Minibinder variants against Schizosaccharomyces pombe Lsm5

This site on the LSM complex subunit Lsm5 asks a binder to cover nonpolar side chains spread over a helix, several strands and an N-terminal loop, while accommodating the backbone groups and charges among them. The binder here is a helical protein of 89 residues. All structures and binding effects below, however plausible, are computed rather than measured.

Target sequence: MSMTILPLELIDKCIGSNLWVIMKSEREFAGTLVGFDDYVNIVLKDVTEYDTVTGVTEKHSEMLLNGNGMCMLIPGGKPE

Starting binder sequence: SKKYEKFKKKHPEYFDEMDRQLDDFEKKSEGISEKELEKLIKETSEKFEKLLEKVKKDPGADDALFLTLGFHYAKRLRRIIEEALAKNQ

Computed backbone of the complex, before any changes:
């Protein structure tokens, strides 16, 4: 059964592009979208993680983000 | 998060309409056959596509609204579908 969900097709168009991801917690991530699954867990590469309370940043080459923890997906990355 | 709550307040009509569509879908999905569910999914998806077309035409909206709205719709719709299919076993 093909239960294609239209918004997943729109996220697919962002593969290879920079995203800024805002979490339910006080964390944000900026990186290049590599892929995602049907539950919108996403893989980012070349990632900067931001702790919005402390201002501390951390770099990751590749990481998986759980869709349940995400609030916003912003195309184009985080403005400097 | 506070950023997300502020963002929703800038565009309440889109999030409210999405919630209305999903609430209606959830109620209508109770106790129906798989074939009826497939039809309901198509009908609901068509309504959401029209909502996204309004977002694309709205000069006050941006790509963040488009993608974030789509993200939340996809997650909630999938959860409702999985629950409906499990109950109809």
């Amino acid at each position: 059964m093909s239960m294609t969900i239209l918004p997943l097709e729109l996220i697919d168009k962002c593969i290879g592009s920079n995203l800024w991801v805002i979490m339910k917690s006080e964390r944000e991530f900026a990186g290049t979208l590599v892929g995602f699954d049907d539950y919108v867990n996403i893989v980012l590469k070349d990632v900067t993680e931001y702790d919005t309370v402390t201002g501390v940043t951390e770099k990751h080459s590749e990481m998986l983000l759980n869709g349940n923890g995400m609030c916003m997906l912003i195309p184009g990355g985080k403005p400097e | 998060s506070k950023k997300y709550e502020k963002f929703k307040k800038k565009h309440p009509e889109y999030f409210d309409e999405m919630d209305r569509q999903l609430d209606d879908f959830e109620k209508k999905s109770e106790g129906i056959s798989e074939k009826e569910l497939e039809k309901l999914i198509k009908e609901t998806s068509e309504k959401f596509e029209k909502l996204l077309e309004k977002v694309k035409k709205d000069p006050g909206a941006d790509d963040a609204l488009f993608l974030t709205l789509g993200f939340h719709y996809a997650k909630r719709l999938r959860r409702i579908i999985e629950e409906a299919l499990a109950k109809n076993q």

Binder helix 4 supplies most of the starting interface. Helix 1 lies against the target's strands around Met72, and helix 3 meets the target's N-terminal region. Each variant is made from, and compared with, the reference, meaning the best design so far.

H72M, in helix 4, is predicted to bind worse than the starting design. Binder His72 rests against target Cys71 and hydrogen-bonds to its backbone, whereas methionine only grazes target Met70 and Cys71. The loss of a well-fitted polar partner for this strand is a likely cause. The starting design stays the reference.

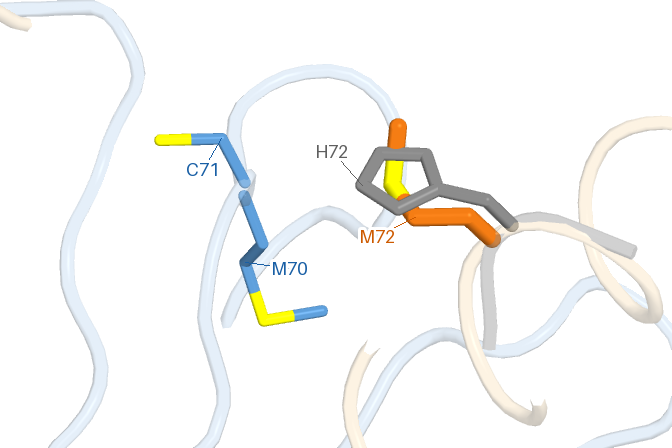
H72M beside target Met70 and Cys71, with the old side chain in gray, the new one in orange and target residues in blue. Dashes in these pictures mark polar contacts in a single prediction; only those that persist from model to model count as bonds in the text.

G70V/E82D, both in helix 4, is computed to be favorable. Binder Gly70 hardly reaches target Pro7, while valine meets Pro7, Leu10 and Ile11 on the target helix. The shorter Asp82 keeps the hydrogen bond to target Tyr39 but no longer lies against it. Filling a nonpolar gap plausibly explains the gain, though the mutations are not tested separately. Both are carried forward.

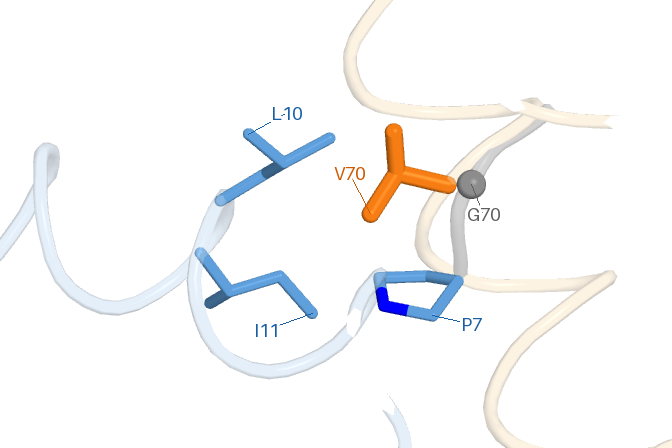
G70V with target Pro7, Leu10 and Ile11.

A61G/V70G is expected to hurt binding. Binder position 61 sits in a loop and has no lasting target contact as either residue. Glycine at 70 again gives up the packing against target Pro7, Leu10 and Ile11. This supports a role for the valine, although a more flexible loop could also contribute. The reference is unchanged.

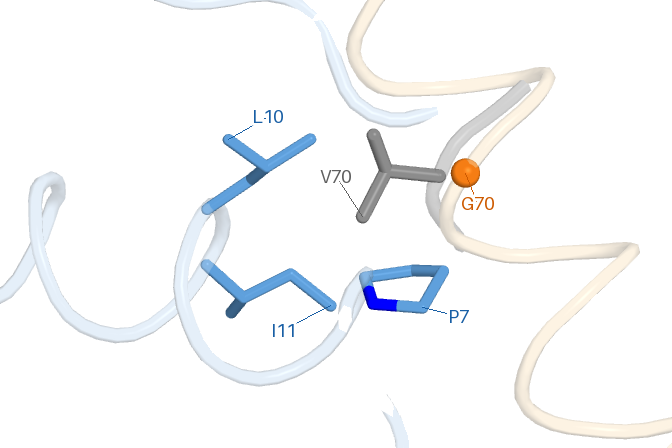
V70G with target Pro7, Leu10 and Ile11.

Y4F/Y73F is predicted to stabilize the complex and becomes the reference. Each ring keeps its partners: binder residue 4, in helix 1, stays on target Cys71 and Met72, and residue 73, in helix 4, stays on target Pro7. Binder Arg78 and Ile81 also gain contact with target Ile5. Removing the hydroxyls may suit these nonpolar surroundings, but neither mutation can be credited alone.

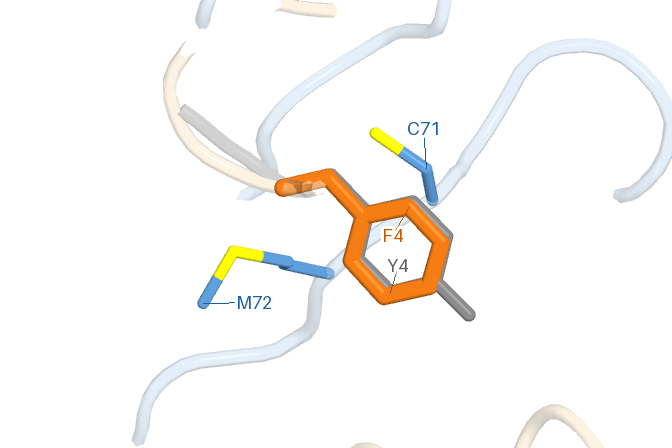
Y4F with target Cys71 and Met72.

With E34V/I81V, the design is less likely to bind, by the model. Binder residue 34, in helix 3, touches target Met3 as either glutamate or valine. In helix 4, Ile81 spans target Met3 and Ile5, but valine, a carbon smaller, reaches only Met3. Thinner coverage of this loop may be the cost, though position 34 could share in it. Neither mutation is kept.

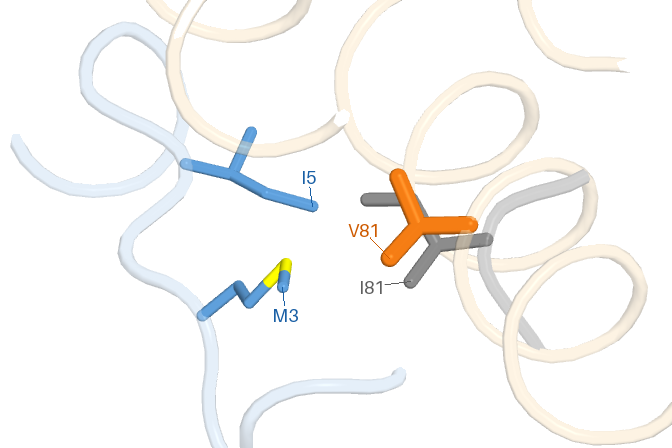
I81V with target Met3 and Ile5.

E49M/H72N is computed to be unfavorable and is set aside. In helix 3, Glu49 only brushes target Leu6 and Pro7, while methionine settles against Pro7 and Leu10. Binder Asn72 retains the hydrogen bond to the backbone of target Cys71 but lacks the packing of the histidine ring, and binder Lys75 loses its hydrogen bond to target Asn68. Read alongside H72M, this suggests that histidine's shape matters as well as its hydrogen bond, although an effect of Met49 cannot be excluded.

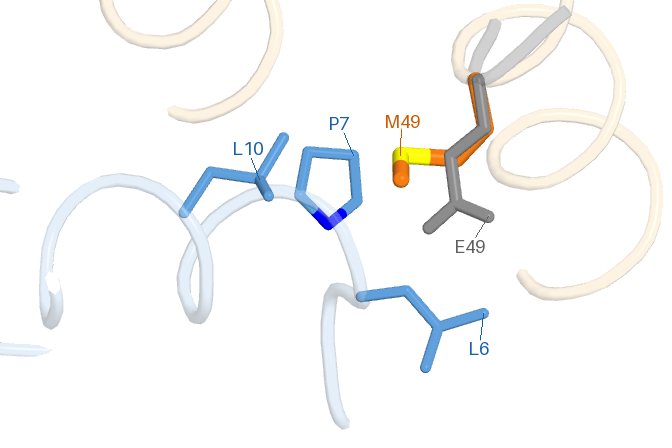
E49M with target Leu6, Pro7 and Leu10.

K3L/E34L is predicted to bind far worse, so the reference stands. Binder Lys3, in helix 1, touches target Ile22 and forms a salt bridge with Glu28, while lying near the like charge of target Lys78. Leucine trades those charge interactions for contact with target Trp20 and keeps Ile22. Leu34 nearly loses target Met3, and binder Asp82 loses its hydrogen bond to target Tyr39. These losses may add up, but the contacts do not single out a cause for so large a drop.

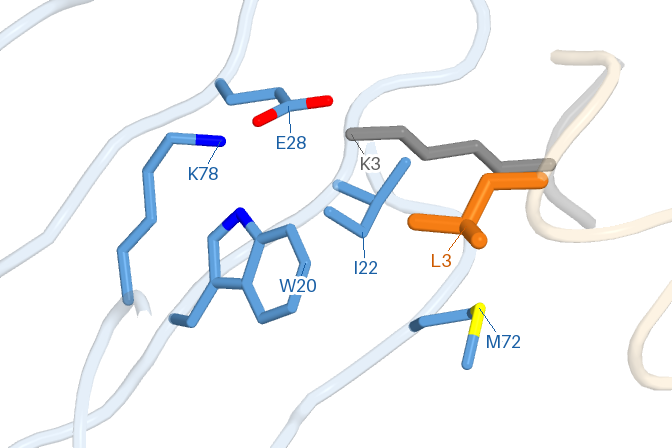
K3L with target Trp20, Ile22, Glu28, Met72 and Lys78.

E34M/F66I leaves predicted binding about the same. Binder Met34 keeps target Met3 and adds Met1, while in helix 4 isoleucine scarcely reaches target Leu10, which Phe66 covers. A gain and a loss in nonpolar contact may cancel, or both may be minor. The pair is not carried forward.

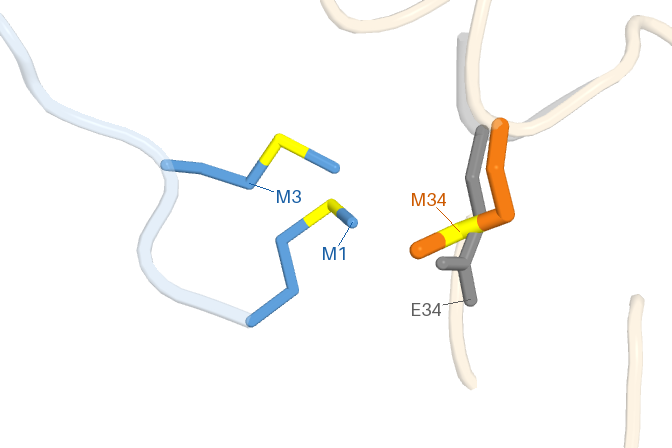
E34M with target Met1 and Met3.

I41V, in helix 3, is computed to be roughly neutral and is not kept. Isoleucine lies against target Met3, whereas the smaller valine only skims Met3 and Thr4. Other helix 3 residues also contact that methionine in the reference, which may make the loss tolerable.

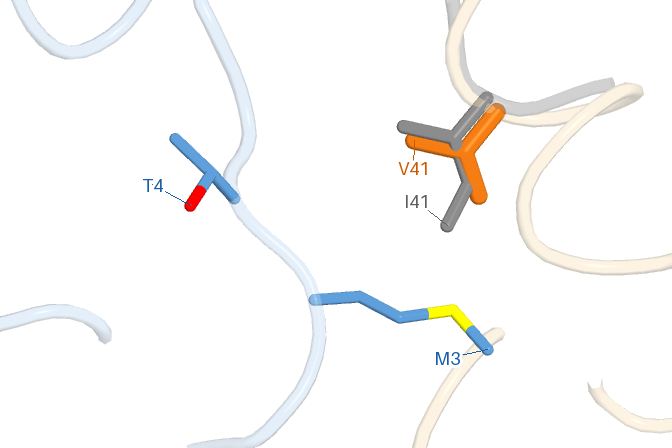
I41V with target Met3 and Thr4.

I41L is expected to neither help nor hurt appreciably. Leucine rearranges the same nonpolar bulk and preserves the contact with target Met3. This binder position appears tolerant of modest changes in aliphatic size and branching. The reference keeps isoleucine.

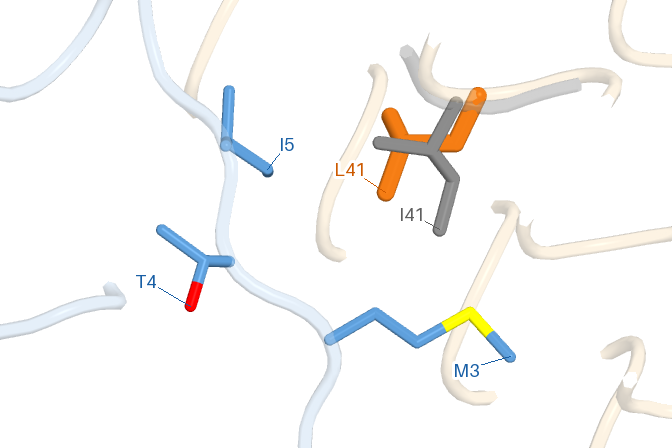
I41L with target Met3, Thr4 and Ile5.

F4R/F7V, both in helix 1, is predicted to destabilize the complex greatly. In the reference both rings lie on target Met72, and Phe4 also meets Cys71. Arg4 instead forms a salt bridge with target Glu80, close to the like charge of Lys78, and Val7 touches target Ile74. The binder shifts on the target, and its Lys3 loses the salt bridge to target Glu28. The rings probably seat helix 1 on the strands in a way that the new charge pair cannot replace. Both phenylalanines stay.

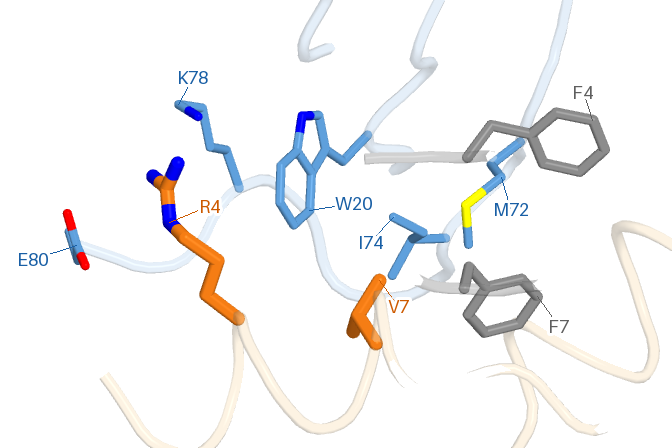
F4R/F7V, with the old binder laid onto the new pose, near target Trp20, Met72, Ile74, Lys78 and Glu80.

F71L, in helix 4, is predicted to bind slightly better. Phenylalanine contacts target Val40, Gly67, Met70 and Leu73, and leucine exchanges Gly67 for Met72 while keeping the rest. Nearby, binder Lys75 gains a hydrogen bond to the backbone of target Gly67 and loses the one to Asn68. The smaller, branched side chain may fit this nonpolar patch a little more comfortably. This variant becomes the reference.

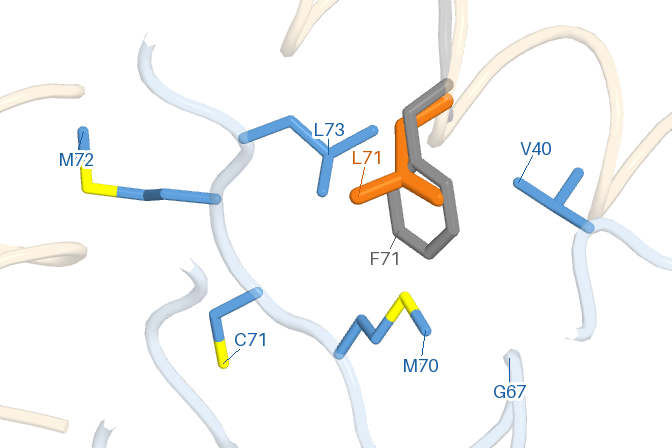
F71L with target Val40, Gly67, Met70, Cys71, Met72 and Leu73.

F4L/L37Q makes the design much less likely to bind, by the model, and is dropped. Binder Leu4 still touches target Cys71 and Met72. In helix 3, Leu37 lies against target Met3, but the polar glutamine finds no stable partner, and binder Glu34 and Glu38 lose Met3 as well. Uncovering that methionine is a plausible cause, though leucine may also be a poor substitute for the ring at position 4.

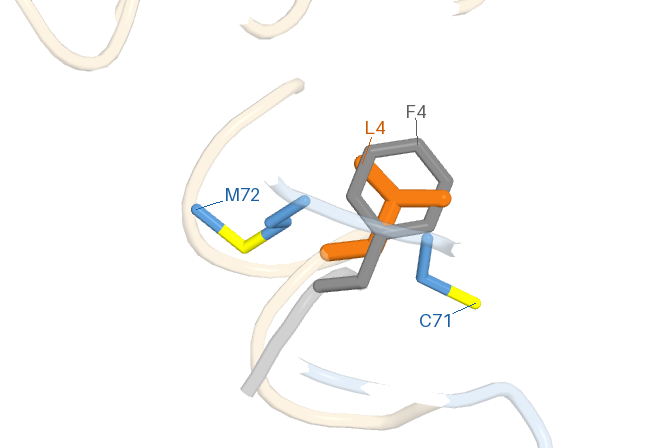
F4L with target Cys71 and Met72.

K3F has little computed effect on binding and is not adopted. Phenylalanine keeps lysine's contacts with target Trp20 and Ile22 and adds Met72, giving up both the salt bridge to target Glu28 and the like-charge encounter with Lys78. Added packing and reduced repulsion may offset the lost attraction. The salt bridge therefore seems dispensable, and its loss alone is unlikely to explain the K3L/E34L result.

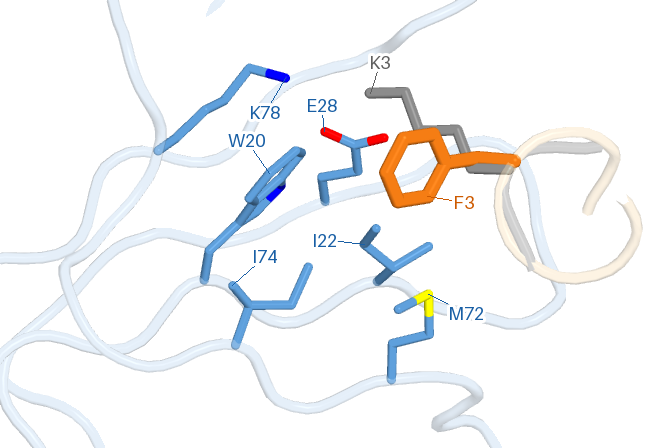
K3F with target Trp20, Ile22, Glu28, Met72, Ile74 and Lys78.

The best design of the series carries Y4F/G70V/F71L/Y73F/E82D. It is predicted to bind far better than the start, and its interface is modelled with confidence.

Final binder sequence: SKKFEKFKKKHPEYFDEMDRQLDDFEKKSEGISEKELEKLIKETSEKFEKLLEKVKKDPGADDALFLTLVLHFAKRLRRIIDEALAKNQ

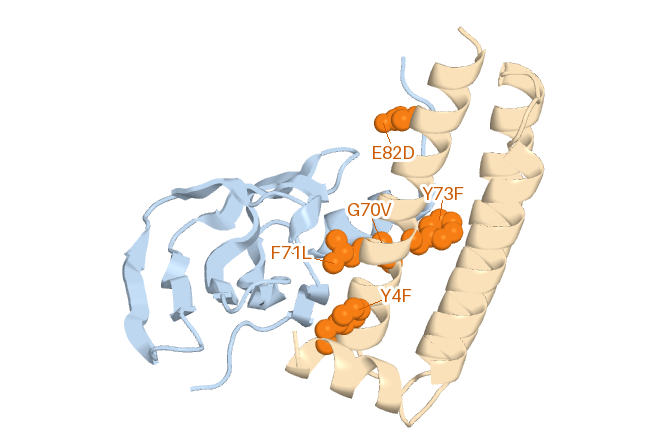
The whole final complex, with the target in pale blue, the binder in pale orange and the side chains that differ from the start as orange spheres.

The predictions favor a binder whose helix 4 presents a closely fitted nonpolar face: valine at 70 against target Ile11, leucine at 71 (narrowly preferred to phenylalanine) between target Val40 and Leu73, and Phe73 and Ile81 against target Ile5. Polar side chains accompany this face. Binder His72 both packs against target Cys71 and hydrogen-bonds to its backbone, Thr68 and Lys75 (neither varied) bond to other target backbone groups, and Asp82 pairs with target Tyr39. On the flanks, the favored designs keep phenylalanines at binder positions 4 and 7 over target Met72, and leucine at 37 against target Met3. Binder position 41 accepts isoleucine, leucine or valine, and position 3 accepts lysine or phenylalanine.

The predictions disfavor methionine at binder position 72. On the less certain evidence of paired mutations, they also disfavor asparagine there, glycine at 70, a smaller side chain at 81, glutamine at 37, leucines at both 3 and 34, and removal of the helix 1 rings.